User: The target is bacterial Putative redox-active disulfide protein 2.

Target sequence: MLFKKKARCNGASEQGESKIEEKGIYVLGSGCAKCNSLEENVKEALACLNIKEEVKHIRDFTLIAAMGVMTTPALVIDNKVVSYGKVLTTDECVQLIKNSRG

Starting nanobody, numbered sequentially along the chain: DVQLVESGGGLVQPGGSLRLSCAASGFTSSIRAMGWFRQAPGKEREFIGAIDAGSGSTYYEVSEKGRFTISRDNSKNTLYLQMNSLRPEDTAVYYCAAIAALSDGTGYMYWGQGTLVTVSS

The two are predicted to dock like this:
Amino acid sequence: MLFKKKARCNGASEQGESKIEEKGIYVLGSGCAKCNSLEENVKEALACLNIKEEVKHIRDFTLIAAMGVMTTPALVIDNKVVSYGKVLTTDECVQLIKNSRG
Amino acid sequence: DVQLVESGGGLVQPGGSLRLSCAASGFTSSIRAMGWFRQAPGKEREFIGAIDAGSGSTYYEVSEKGRFTISRDNSKNTLYLQMNSLRPEDTAVYYCAAIAALSDGTGYMYWGQGTLVTVSS
Repeated sequence: MLFKKKARCNGASEQGESKIEEKGIYVLGSGCAKCNSLEENVKEALACLNIKEEVKHIRDFTLIAAMGVMTTPALVIDNKVVSYGKVLTTDECVQLIKNSRG
Repeated sequence: DVQLVESGGGLVQPGGSLRLSCAASGFTSSIRAMGWFRQAPGKEREFIGAIDAGSGSTYYEVSEKGRFTISRDNSKNTLYLQMNSLRPEDTAVYYCAAIAALSDGTGYMYWGQGTLVTVSS
């Protein structure tokens, strides 16, 4: 199953969902050095926050396009693109995770 | 120079069909995927679907599945969007997009200028 399930059952005019439906933390990109650095910094940020959650790395460019990002690497938290086109520092990742998770 | 040029837009009656084309040229990097988006007046750009340039696998926005089909010709230079059972709410500018890997491995999305589709009686 692809990451989007919401409207598959009938093909009706459902709106606005081109994104991963499952909540989570996703790093988008081809697996280049910048993408790997971002992933590492996100993992460090989760450790700093004492959050045990898997960081998922999406390399499929059709799914990356579906997320609406203009550049990679990108970071998606709980269905929202919170950063693209740069490698966030661990401190920046901490801030974004806190803002997204409450 | 990288170019994506959409064509095939126009006026069509509700229930009608239309086939859009997107000609890609000037890419020196590998195209990894191509896709279609649309933007209705006053609304955000909306993803329709994409095709993997290597495998040919497709992914669609679930709400559009069944009415819209993305395909690519044998040369892989032209992307198509077949739209069936068109409705007035499908009226929008339709954009072709391509993701290419740059030399440093980052992905970058290129956009066409768009082609207008109007569904009205």

Reply: The structures and binding outcomes here are a model's predictions, not measurements.

User: What happens with Y to W at position 59 of the nanobody?

Reply: The mutant ranks worse than the parent sequence. Y59, in CDR2, rests against the target's L63 and A66. With tryptophan there is no reliable model of the complex, so it is only an inference that the larger ring fits poorly.

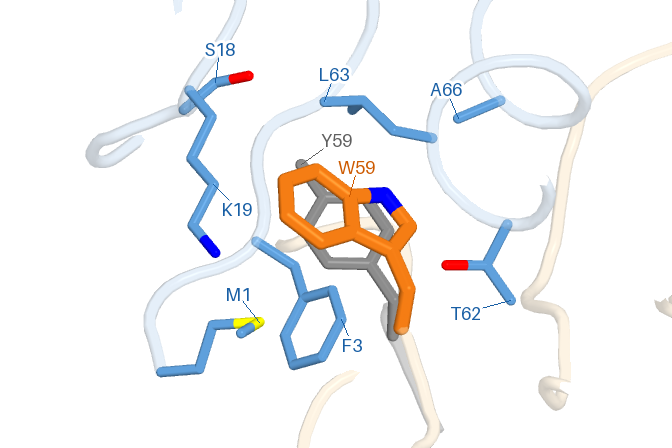
Y to W at position 59, with the old side chain in gray, the new in orange, and target residues including L63 and A66 in blue. Only one of the repeated predictions is pictured each time, with dashes for its possible hydrogen bonds; the description keeps to bonds found in a majority of the models.

User: What about R to V at position 32 with A to T at position 50?

Reply: The pair is disfavored by the calculation. In the parent sequence, R32 of CDR1 lies against target F61, and A50 of CDR2 against target T62. The mutant's placement is uncertain, and neither edit can be singled out.

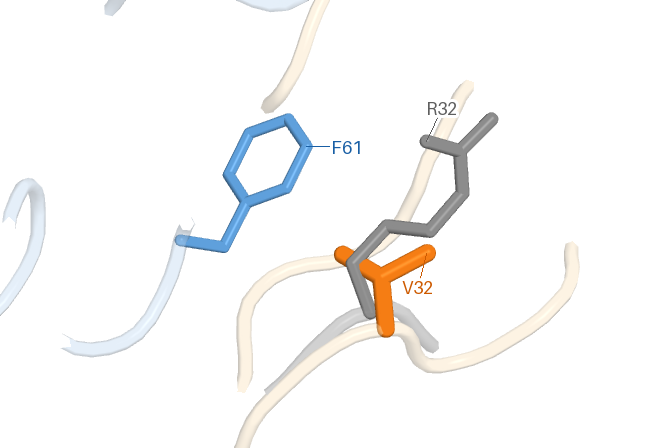
R to V at position 32, overlaid on the parent pose beside target F61.

User: And D to V at position 104?

Reply: Predicted affinity decreases. D104, in CDR3, forms a salt bridge with target K34. No dependable pose emerges for the mutant, but valine cannot pair with a lysine's charge, which plausibly explains the loss.

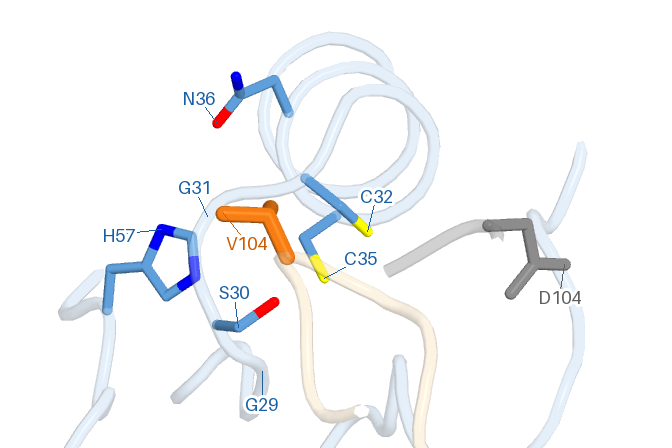
D to V at position 104, overlaid on the parent pose near target S30, G31 and C32.

User: How about I to A at position 51 with Y to H at position 59?

Reply: The ranking is about the same, so the parent sequence stays. In CDR2, position 51 only grazes target T62 with either side chain. H59 keeps the contact with target L63 and trades A66 for S18. The pose shifts, and the binder's F47 and I99 leave target A65, with no evident net cost.

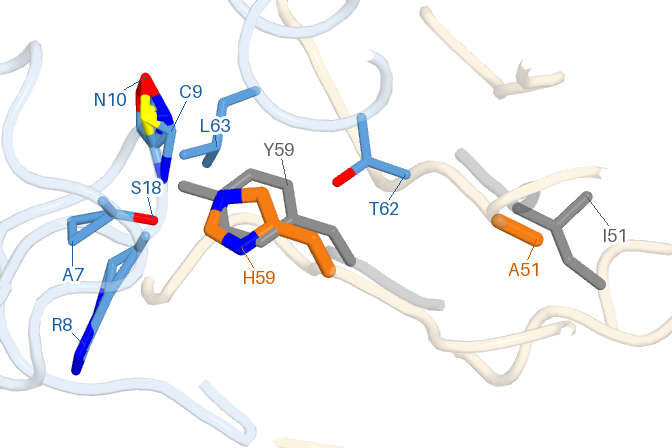
I to A at position 51 and Y to H at position 59, with target S18, T62 and L63.

User: What does A to P at position 50 do alongside T to I at position 106?

Reply: The combination is predicted to destabilize the complex. The binder's A50 sits against target T62, and T106 of CDR3 against target K34, but the new contacts cannot be trusted. Proline may strain the backbone, while isoleucine replaces a hydroxyl with hydrocarbon bulk. Either could be responsible.

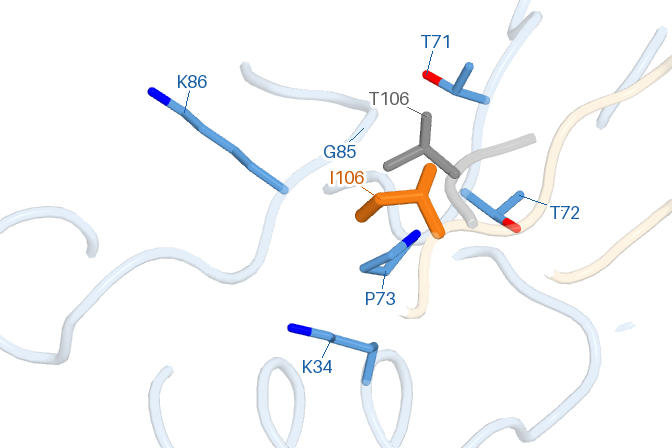
T to I at position 106, near target K34, T72 and P73.

User: What about G to W at position 105?

Reply: It is inferior by the score. G105, in CDR3, uses its backbone to hydrogen bond with target S30. A large ring might disturb that close approach, though the mutant has no clear pose to show it.

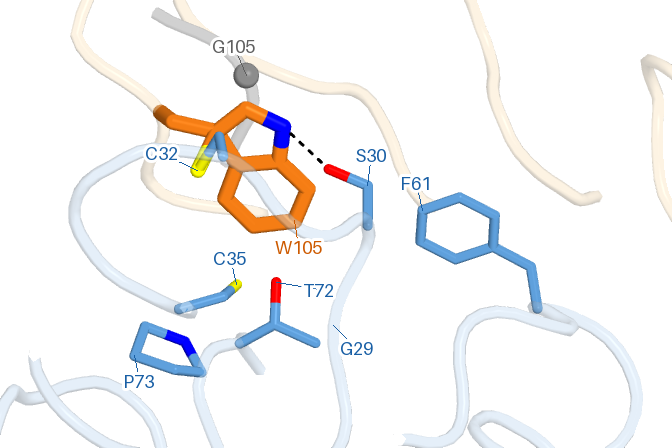
G to W at position 105, near target S30, C32 and F61.

User: And T to L at position 106 alone?

Reply: This ranks worse. The binder's T106 lies against target K34, and the leucine mutant cannot be placed with confidence. A small polar side chain may suit that charged neighbor better than a larger, oily one.

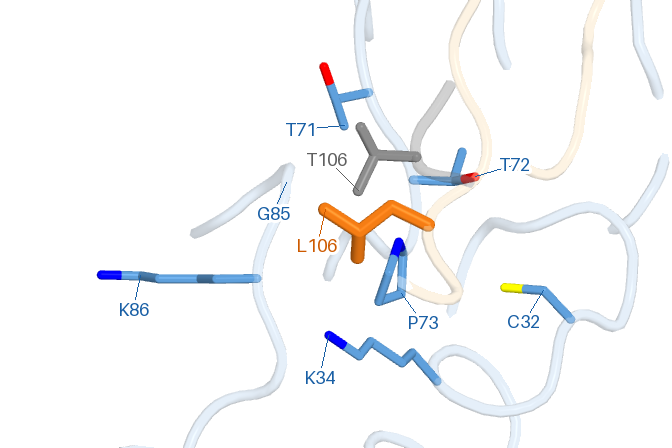
T to L at position 106, with target K34, T72 and P73.

User: What happens with I to L at position 99 and Y to K at position 108?

Reply: Predicted affinity increases, and both CDR3 edits enter the parent sequence. I99 contacts target F61 and A65, whereas L99 contacts F61 and I64. Y108 rests on target T71, while K108 only brushes M70 and T71. The pose shifts, and binder F47 loses target A65. Leucine's shape may suit the hydrophobic patch better, but the two edits' contributions cannot be separated.

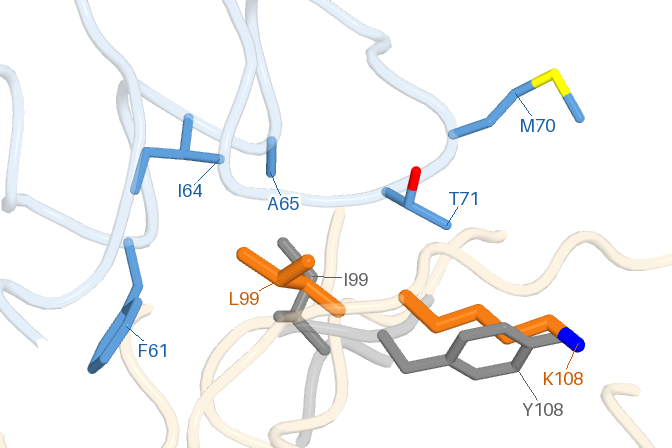
I to L at position 99 and Y to K at position 108, with target F61, I64, M70 and T71.

User: How does G to K at position 107 fare?

Reply: It is strongly disfavored by the calculation. The backbone of G107, in CDR3, hydrogen bonds with target T72, including to its main chain. The mutant's pose is unreliable, but lysine may bring an unpaired charge close to the target's nonpolar F61.

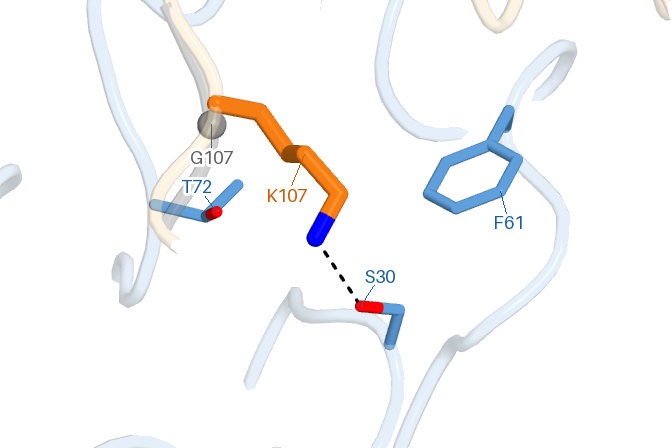
G to K at position 107, with target S30, F61 and T72.

User: What about A to Q at position 50 with T to I at position 106?

Reply: Predicted affinity decreases sharply. In the parent sequence, A50 meets target T62, and T106 now only skims target K34, T72 and P73. Both edits add bulk, so crowding is possible, but there is no trustworthy pose to locate the problem.

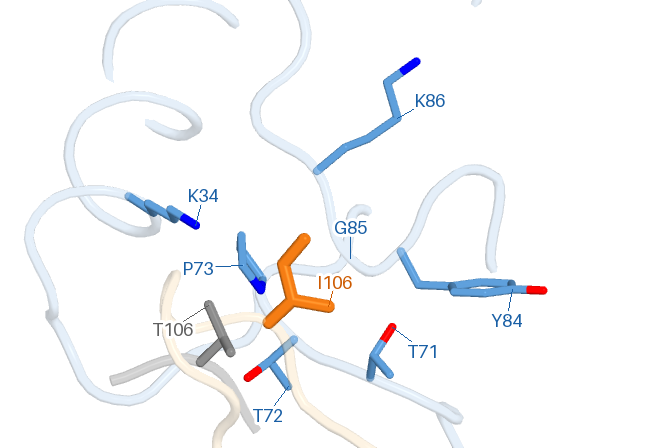
T to I at position 106, overlaid on the parent pose near target K34, T72 and P73.

User: And R to Y at position 32?

Reply: Predicted affinity is essentially unchanged, and the parent sequence keeps R32. Arginine and tyrosine both lie against target F61, which suggests that this contact needs a broad side-chain surface more than a positive charge.

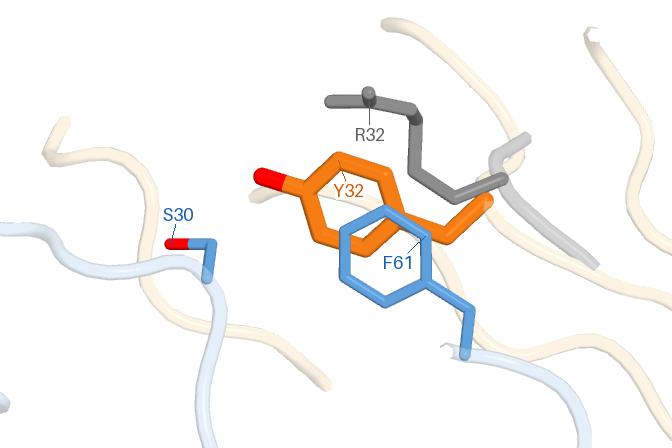
R to Y at position 32 near target S30 and F61, with the old binder overlaid on the new pose.

User: What does A to M at position 50 do?

Reply: It is predicted to destabilize the complex. Methionine keeps alanine's contact with target T62 and also reaches A65, but the pose shifts. Binder Y59 leaves target L63 and picks up S18, while binder L99 gains target A65. Despite the added contacts, the longer side chain may push the nanobody into a poorer fit.

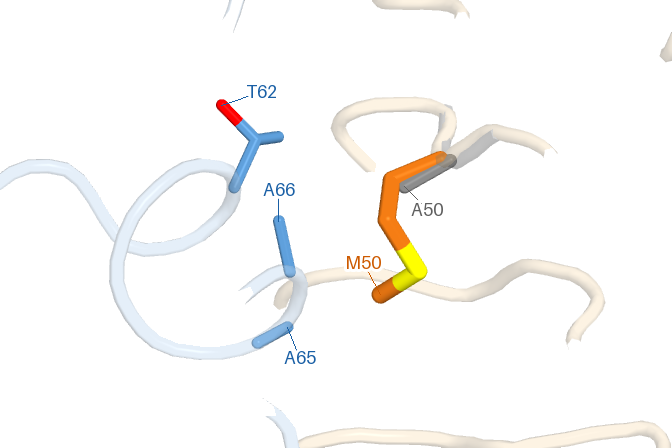
A to M at position 50 near target T62, A65 and A66, with the old binder overlaid on the new pose.

User: How about Y to I at position 59?

Reply: This is favored by the calculation and becomes the parent sequence. Where tyrosine contacts target L63 and A66, isoleucine contacts F3, K4, K5, T62 and L63 in a shifted pose. The binder's framework joins in: F47 meets target F3, and Y60 forms a main-chain hydrogen bond with target K4 and rests on K6. The smaller, strand-favoring isoleucine may let the target's N-terminal segment lie alongside the nanobody.

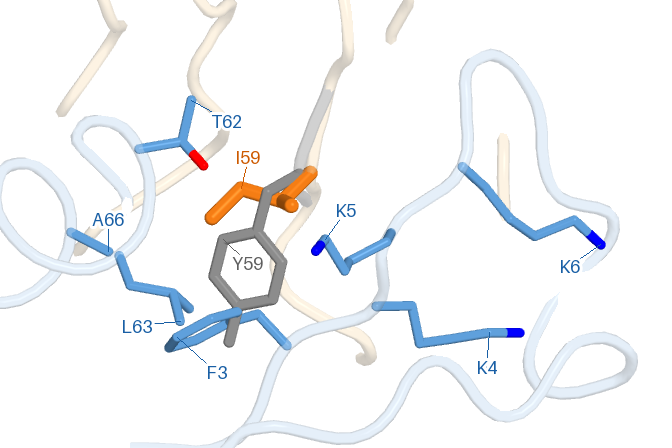
Y to I at position 59 near target F3, K4, T62 and L63, with the old binder overlaid on the new pose.

User: What happens with G to L at position 107?

Reply: The mutant ranks far better and becomes the parent sequence. L107 keeps glycine's backbone hydrogen bonds to target T72 and adds packing against S30, F61, I64 and T72. Elsewhere, binder F37, L99 and T106 gain contacts with target G68, A65 and T72, respectively, and binder D52 no longer sits near the like-charged target D60. Leucine probably fills a largely nonpolar space that glycine leaves empty and that suits lysine's charge poorly.

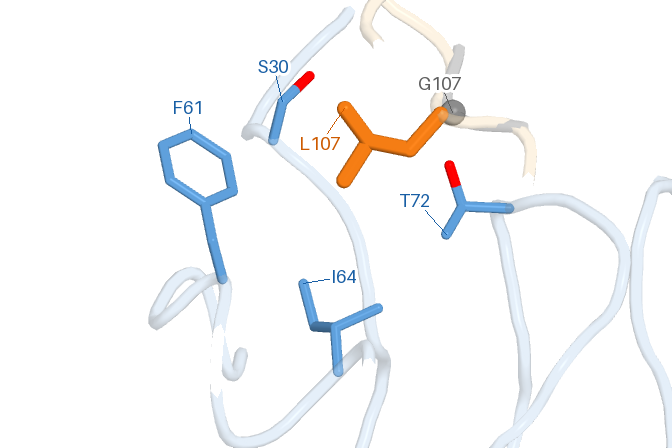
G to L at position 107, with target S30, F61, I64 and T72.

User: And L to S at position 99 with M to E at position 109?

Reply: These CDR3 edits are far inferior by the score. S99 gives up leucine's contacts with target F61, I64 and A65, instead touching M70 and hydrogen bonding to its backbone. E109 still touches target M70, but exchanges methionine's main-chain bond there and its A65 contact for hydrogen bonds to T71. The pose shifts, rearranging CDR1 and framework contacts. The new polar bonds apparently cannot replace the lost hydrophobic packing, though neither edit is tested alone.

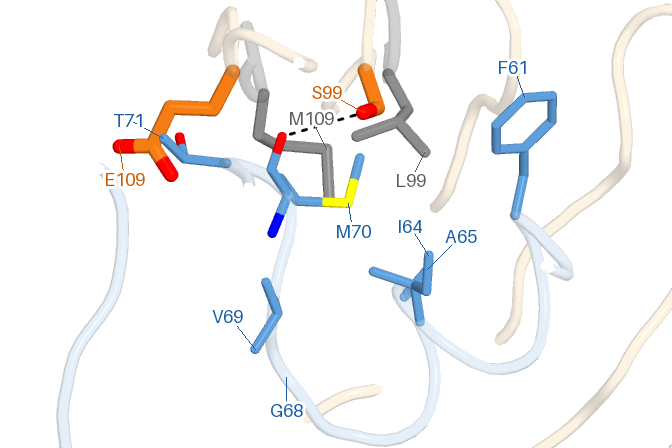
L to S at position 99 and M to E at position 109, with target F61, I64, A65, M70 and T71.

User: What about R to Y at position 32 with T to L at position 106?

Reply: Predicted affinity decreases. Y32 keeps arginine's contact with target F61, while L106 keeps target K34 but loses T72. Binder D104 loses its salt bridge to K34, and binder F47 and L99 lose target F3 and A65, respectively. Leucine is the likelier cause, since on earlier parent sequences it ranks worse alone, whereas the tyrosine is neutral.

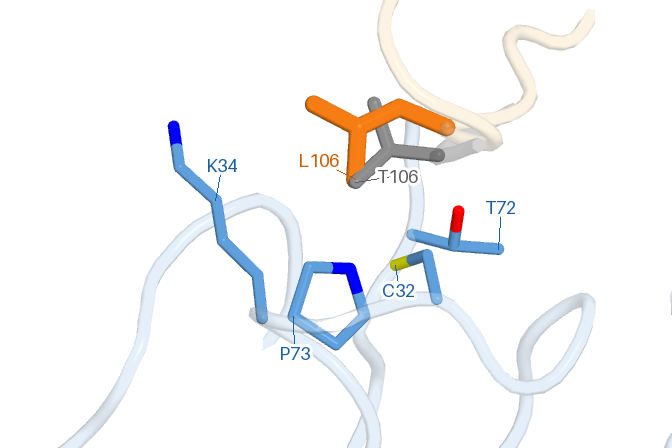
T to L at position 106, with target C32, K34, T72 and P73.

User: How does A to T at position 50 fare with M to W at position 109?

Reply: The pair ranks far worse. In the parent sequence, A50 meets target T62, while M109 lies against target A65 and M70 and pairs with the M70 backbone. Larger residues could crowd either site, but the mutant's placement is too uncertain to say which.

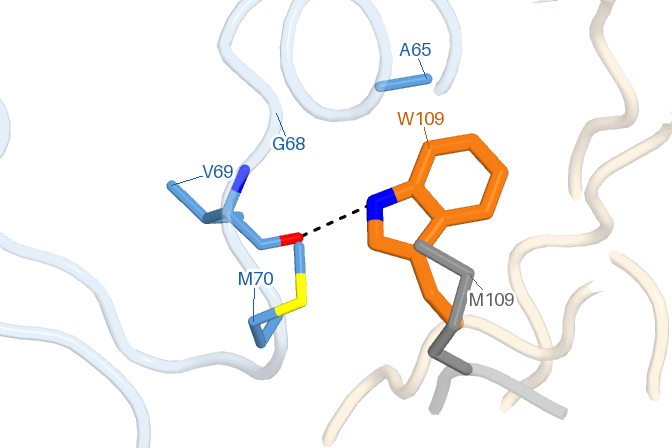
M to W at position 109, with target A65, G68, V69 and M70.

User: Which sequence ranks highest overall, and what does this target want from a binder?

Reply: The top sequence ranks far better than the start and has a confidently predicted interface. It carries Y to I at position 59, I to L at position 99, G to L at position 107 and Y to K at position 108.

Its sequence is: DVQLVESGGGLVQPGGSLRLSCAASGFTSSIRAMGWFRQAPGKEREFIGAIDAGSGSTIYEVSEKGRFTISRDNSKNTLYLQMNSLRPEDTAVYYCAALAALSDGTLKMYWGQGTLVTVSS

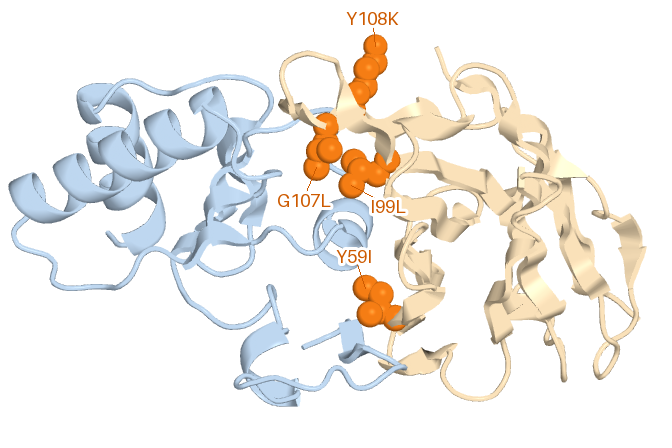
The whole complex, with the target in pale blue, the binder in pale orange and side chains that differ from the start as orange spheres.

The predictions favor aliphatic side chains in CDR3 against the target's helical F61, I64 and A65. Leucine at binder position 107 has the clearest support, with L99 and M109 completing the patch. Around it, the backbones of binder G105, L107 and M109 hydrogen bond to target S30, T72 and M70, respectively, and an acidic residue at 104 pairs with target K34.

Outside CDR3, they favor isoleucine at binder position 59, against target T62 and L63, with binder Y60 and V62 pairing along the backbone of target K4 and L2. Binder position 32 accepts arginine or tyrosine against target F61, and the separate value of binder K108 is unknown.

Small residues appear preferable at binder positions 50, 105 and 106. The predictions argue against extra bulk there, tryptophan at 59, lysine at 107, valine in place of the acid at 104, and making 99 and 109 polar together.